Target, ribose-5-phosphate isomerase B from Gemmatimonadota: MAHPGERIPIASDHAGFELKERLRTVLSEMGYSVDDIGTHSTASTDYPDYAHPLSQQVSDGAVQRGVLLCGTGLGMSYVANRYPGVRAAVSWSPEIAALARKHNDANVLVLPARFVSDEDAIAILRTWLETPFEGGRHQGRVAKIEQTNEHGDDTPGSGA

Starting nanobody, numbered sequentially like the target: QVQLVESGGGLVQPGGSLRLSCAASGIIFILSRVGWYRQAPGKQRELVARSYGTGSTAYADSVKGRFTISRDNDKSTVYLQMNSLKPEDTAVYYCNIITLDDETDEDVHSWGQGTQVTVSS

Folding the sequences together gives this model.
């Protein structure tokens, strides 16, 4: 199910670069407005440099969804999930991607580029884009994710 | 030291089947991308199939639906089941394993010696 004109940031480190280039084309063919944050070559890079800008945009609500790629997906997910409101899901099959949407309202797809073929990555991406969140009992569970560090105000200068 | 030993090649009639095996040693097999390439006389070596550690696979268009790659991580062995063989499938088939070089962050290809598959009446 296409969302014409929806802006989707996409980012990778060097390990995900070639797959990212393929997925940019797929997203564009599906009608999305693709924002390629990088990387732009196979030269070695540090995955947090690419995860931070994408995750900030999702967290701020500037975009609704984003796509991250690295070798295993794990590093990208660590960074993304530190951002309030970001639910990044490493997905290595269409089934995981569907459940990440249906049950967990995942808004950042993370692909393990060294562990999936181009064809499977495309199937994962399409499934993730097209699968709606089910809501219901899952909505209450997802809402609890944001409770982790909201225990009292610990701003600089606050009394102990 | 990486060692790859292919077996299972041979002569078969069109429409027949063969199963290739490649036993690997000297690597951490489960961390590797493993697969099969082939080279016909006068042609470049081409990817036939690849298996990723997750169960993800890739196939050349010319073999989709006829060939199946599988792996047995406990035995460090990759297989290629080849069905509905055609004369065009005649080639030397090479086992290929891709690992990551810790120093350079680059893919390293290791190759077997090859096994001949011949499809003719």
């Amino acid at each position: 199910m296409a969302h014409p004109g929806e802006r989707i940031p996409i980012a990778s480190d060097h390990a995900g670069f070639e797959l990212k280039e393929r997925l940019r084309t797929v997203l564009s063919e599906m009608g999305y407005s693709v924002d390629d944050i990088g990387t732009h070559s196979t030269a070695s890079t540090d995955y947090p440099d690419y995860a931070h800008p994408l995750s900030q945009q999702v967290s701020d609500g500037a975009v609704q969804r984003g796509v991250l790629l690295c070798g295993t997906g794990l590093g990208m997910s660590y960074v993304a999930n530190r951002y309030p409101g970001v639910r990044a899901a490493v997905s290595w099959s269409p089934e995981i991607a569907a459940l990440a949407r249906k049950h967990n309202d995942a808004n950042v797809l993370v692909l393990p580029a060294r562990f999936v073929s181009d064809e499977d990555a495309i199937a994962i991406l399409r499934t993730w884009l097209e699968t709606p969140f089910e809501g219901g009992r899952h909505q209450g569970r997802v809402a609890k994710i944001e409770q982790t560090n909201e225990h009292g105000d610990d701003t600089p200068g606050s009394g102990a | 030291q990486v060692q790859l030993v292919e077996s299972g090649g041979g002569l078969v009639q069109p429409g027949g089947s063969l199963r290739l095996s490649c036993a690997a040693s000297g690597i951490i097999f489960i961390l590797s991308r493993v697969g099969w390439y082939r080279q016909a006389p006068g042609k470049q070596r081409e990817l036939v199939a690849r298996s990723y550690g997750t169960g993800s696979t890739a196939y050349a268009d010319s073999v989709k639906g006829r060939f199946t790659i599988s792996r047995d991580n406990d035995k460090s062995t990759v297989y290629l089941q080849m069905n509905s063989l055609k004369p065009e499938d005649t080639a030397v088939y090479y086992c290929n394993i891709i690992t990551l070089d810790d120093e350079t962050d680059e893919d390293v290809h290791s190759w077997g010696q090859g096994t001949q598959v011949t499809v003719s009446s």

All structures and outcomes here are computed, not measured, with gains and losses reflecting how a structure prediction model rated each interface.

## Candidate 1: R33D/T99A

The binder's R33, in CDR1, lay against target R114 despite their shared positive charge, while T99 in CDR3 had no steady target contact. The result was a large predicted loss, with no reliable binding pose. Offering R114 an opposite charge was not enough, though either change could be responsible.

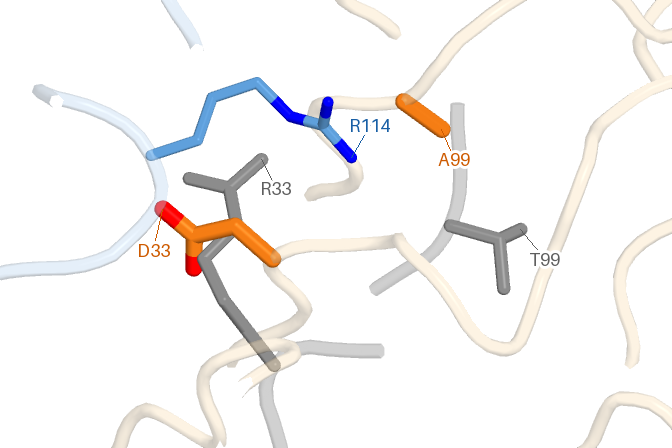
R33D/T99A near target R114, with old side chains gray, new ones orange and target residues blue. Throughout, dashed lines are the polar contacts of just the one model drawn; the text goes by what most predictions agree on, which may be fewer bonds.

## Candidate 2: R33L/A58T

Binder R33, next to target R114, became leucine, and A58 in CDR2, which only grazed target S117, became threonine. The pair was predicted to destabilize the complex greatly. The model could not place the nanobody with confidence, leaving the cause unresolved.

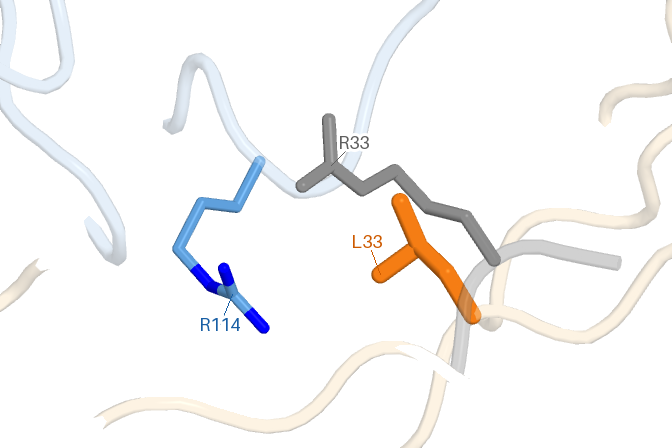
R33L beside target R114.

## Candidate 3: T54I/S56F

In CDR2, T54 touched target W92 and F115 and hydrogen-bonded to the F115 backbone. S56 rested against target V116 and hydrogen-bonded to S117 and D120. A large predicted loss followed, without a dependable pose. Phenylalanine may be too bulky and nonpolar for the serine's site, but its effect was not isolated.

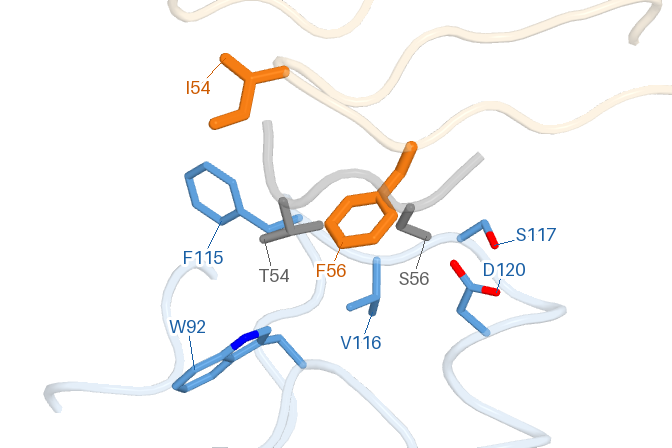
T54I/S56F with target W92, F115 to S117 and D120.

## Candidate 4: Y52R/G53P/S56G

Within CDR2, Y52 lay along target R114 to S117, G53 had no lasting contact, and S56 bonded to S117 and D120. Predicted stability fell sharply, and the pose became uncertain. Removing both the aromatic ring and the serine hydroxyl plausibly cost the loop its grip, so this says little about the proline.

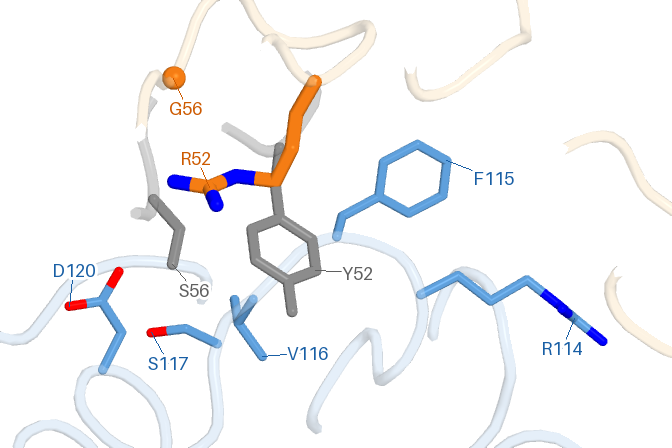
Y52R/S56G with target R114 to S117 and D120.

## Candidate 5: Y52S

This candidate changed only binder Y52, which spanned target R114, F115, V116 and S117. It was predicted to destabilize the complex severely. No convincing pose emerged. Serine keeps a hydroxyl but lacks the ring's reach and broad surface, which this stretch of target probably needs.

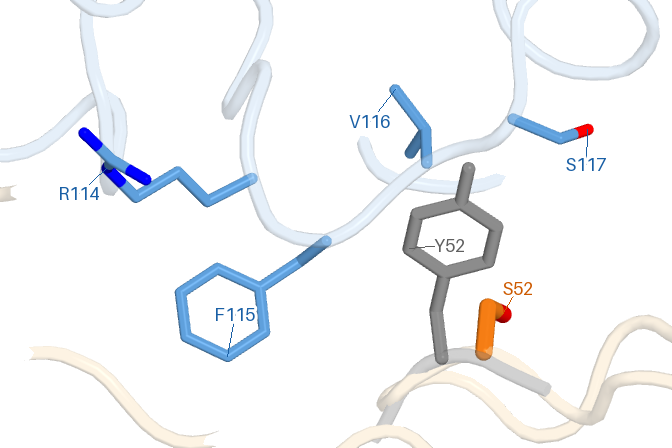
Y52S alongside target R114 to S117.

## Candidate 6: S56K/T99I/D107N

Binder S56 hydrogen-bonded to target S117 and D120, T99 had no steady partner, and D107 in CDR3 formed a salt bridge with target R114. Together the changes brought a large predicted loss and no trustworthy pose. Lysine may be too long for the serine's site, and asparagine lacks the charge for a salt bridge.

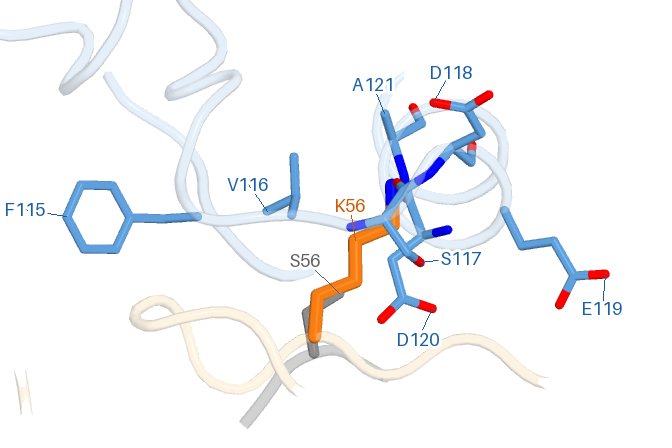
S56K, laid onto the earlier design's pose, with target F115 to A121.

## Candidate 7: A58P

Binder A58 made only glancing contact with target S117. Proline there gave a predicted loss, milder than the previous ones, and the starting nanobody remained the running best. The pose was uncertain. So light a contact explains little, but proline may have distorted the backbone at the end of CDR2.

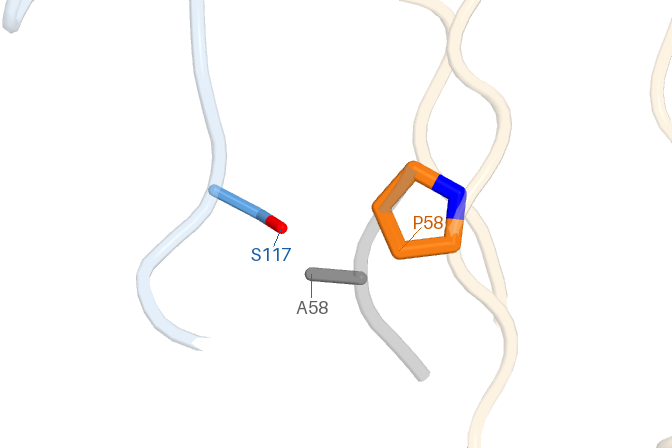
A58P near target S117.

## Candidate 8: G53P/T57I

In CDR2, G53 had no steady contact, and T57 hydrogen-bonded through its backbone to target S117. This pair was predicted to stabilize the complex greatly and became the running best.

P53 now rested against target F115, while I57 only brushed S117 and D120, and T54 left target W92. In CDR3, T104 gained a backbone hydrogen bond to target S44, and D105 gained one to H14 along with a salt bridge to R114. Proline may stiffen CDR2 while offering F115 a nonpolar surface, although neither change was tested alone.

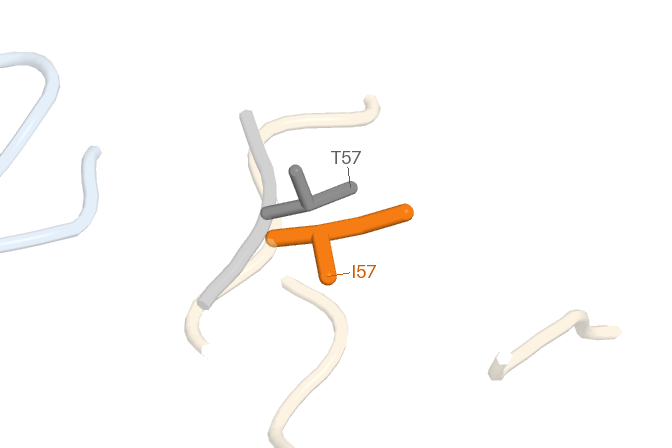
T57I, with no target residue close enough to be drawn.

## Candidate 9: D107G

Binder D107 held a salt bridge to target R114. Substituting glycine produced a large predicted loss. G107 made no steady contact, R33 parted from R114, and T104 lost its bond to target S44. The aspartate probably anchors CDR3 and may offset the repulsion between the two arginines.

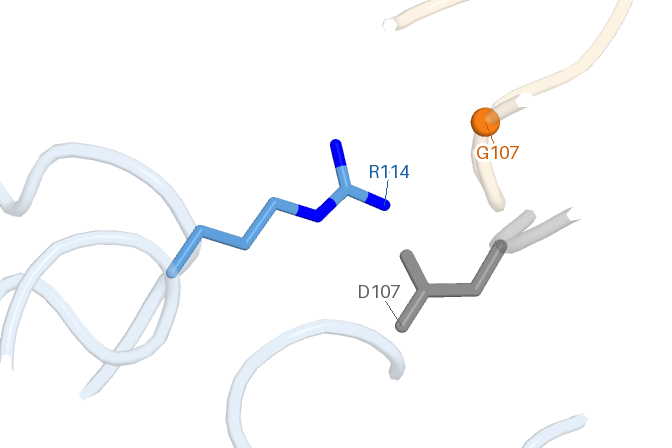
D107G near target R114.

## Candidate 10: A58N/D105Y

Binder A58 skimmed target S117, while D105 lay against H14, hydrogen-bonded to it and formed a salt bridge with R114. The candidate was predicted to be far less stable than the running best.

N58 sat closer against S117, but Y105 kept only a backbone hydrogen bond to R114. Binder K64, in the framework, lost its salt bridge to target E119, and T104 its bond to S44. Removing the well-connected aspartate is the likelier cause, though N58 may have contributed.

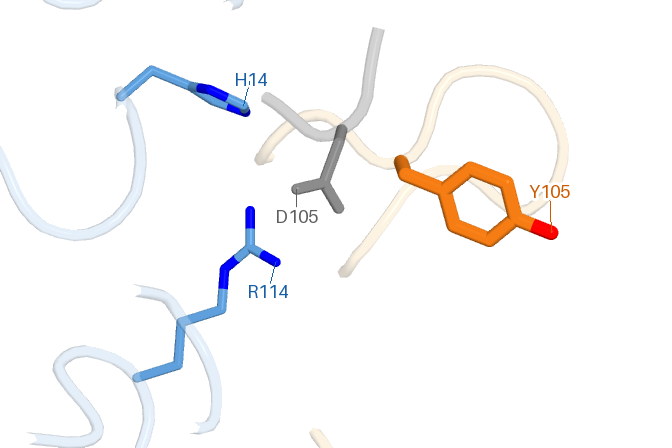
D105Y with target H14 and R114.

## Candidate 11: R33Y/T104H

Binder R33 flanked target R114, and the T104 backbone bonded to target S44. Changing both led to a large predicted loss, and the model found no reliable arrangement. Aspartate, leucine and tyrosine had now all accompanied losses at position 33, suggesting that arginine is useful there, but each came with a second change.

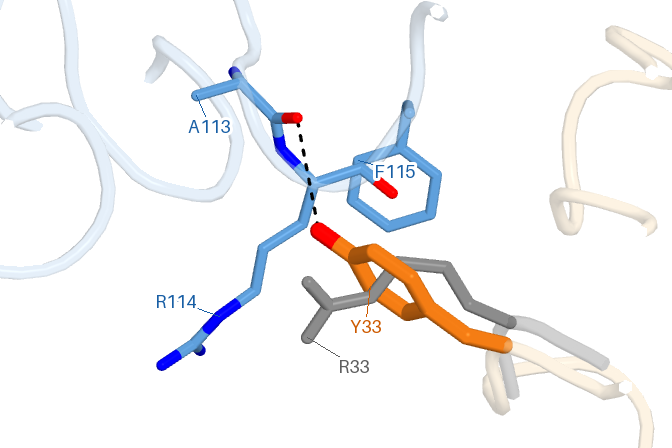
R33Y beside target A113, R114 and F115.

## Candidate 12: E106L

E106 in CDR3 hydrogen-bonded to the backbone of target S44. Leucine gave a predicted gain and was carried into the running best. L106 nestled against target H14 and S44, while binder D105 came near the like-charged target D13. Nonpolar contact with the histidine ring, and one less negative charge in an acidic loop, may have outweighed the lost bond.

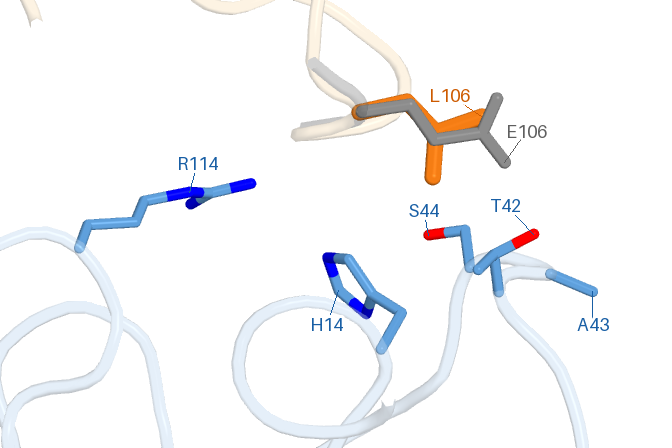
E106L with target H14, T42 to S44 and R114.

## Candidate 13: S32N/T54M/L100V

S32 in CDR1 had no steady contact, T54 touched target F115 and bonded to its backbone, and L100 in CDR3 leaned on target R114. The trio was predicted to stabilize the complex and became the running best.

N32 still had no regular partner, V100 stayed against R114, and M54 met F115 without the hydrogen bond. Flexible, nonpolar methionine may suit that aromatic ring, but the contacts do not show which change helped.

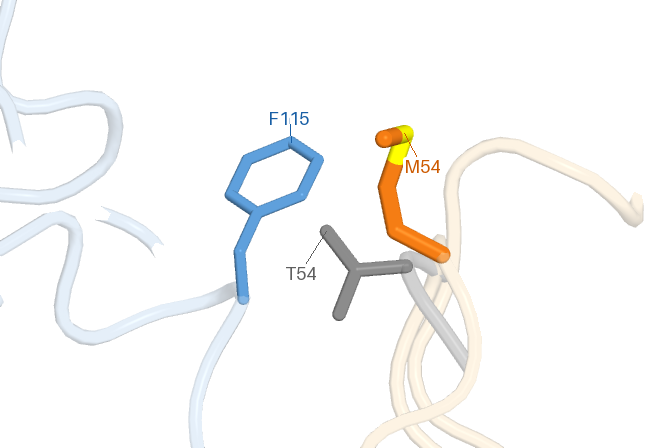
T54M next to target F115.

## Candidate 14: Y52V

Binder Y52 still covered target R114 to S117. With valine came a large predicted loss. V52 reached only F115 and V116, and neighboring S56 lost its contact with V116 and its bonds to S117. A new contact between M54 and target W92 did not compensate. Tyrosine seems both to cover the target loop and to position S56.

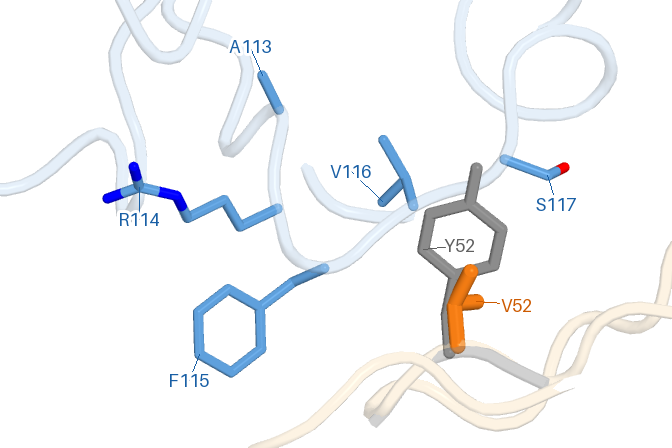
Y52V along target A113 to S117.

## Candidate 15: Y52N/M54F

Binder Y52 ran along target R114 to S117, and M54 touched F115. These changes were predicted to destabilize the complex strongly. Both N52 and F54 contacted only F115. As with serine and valine, the reduced coverage at position 52 is the probable cause, so F54 cannot be judged separately.

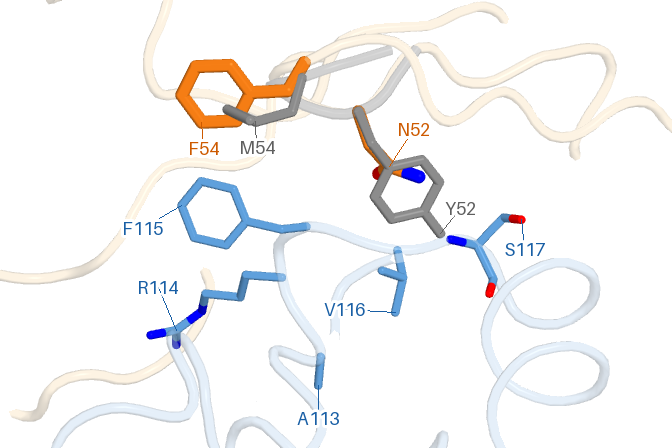
Y52N/M54F with target A113 to S117.

## Candidate 16: Y52E/S56Y/L106Q

Binder Y52 covered target R114 to S117, S56 bonded to S117 and D120, and L106 lay against H14 and S44. The outcome was a large predicted loss with no credible pose. The changes disturbed both CDR2 and CDR3, and a tyrosine at 56 apparently could not stand in for the one removed at 52.

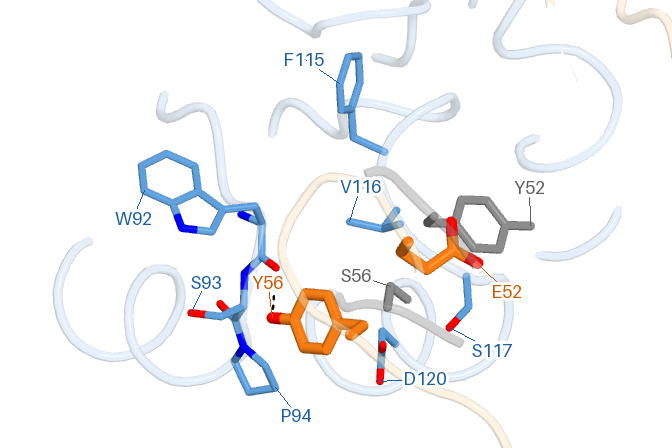
Y52E/S56Y with target W92 to P94, F115 to S117 and D120.

## What the target wants

The best design was candidate 13, carrying S32N/G53P/T54M/T57I/L100V/E106L, with a confidently modelled interface and a large predicted gain over the start.

Final sequence: QVQLVESGGGLVQPGGSLRLSCAASGIIFILNRVGWYRQAPGKQRELVARSYPMGSIAYADSVKGRFTISRDNDKSTVYLQMNSLKPEDTAVYYCNIITVDDETDLDVHSWGQGTQVTVSS

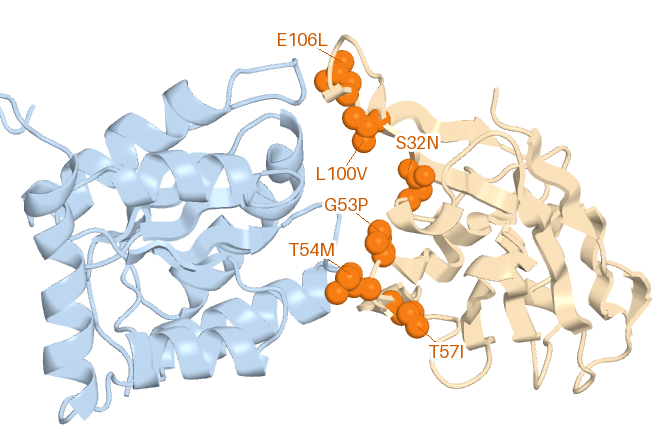
The final complex, with the target pale blue, the binder pale orange and side chains that differ from the start as orange spheres.

The predictions favor a binder that grips the target's R114 to S117 loop. In CDR2, that means tyrosine at 52 to span it, nonpolar P53 and M54 against F115, and a small hydroxyl side chain at 56 for S117 and D120. In CDR3, they favor aspartates at 105 and 107 to pair with R114, V100 beside that arginine, leucine at 106 against H14 and S44, and a T104 backbone within bonding reach of S44.

Single changes argue most directly against shrinking Y52, removing D107 or putting proline at 58. Replacing R33, S56 or D105 also looks unfavorable, though those changes were only tested in combination, as were all the retained changes except E106L.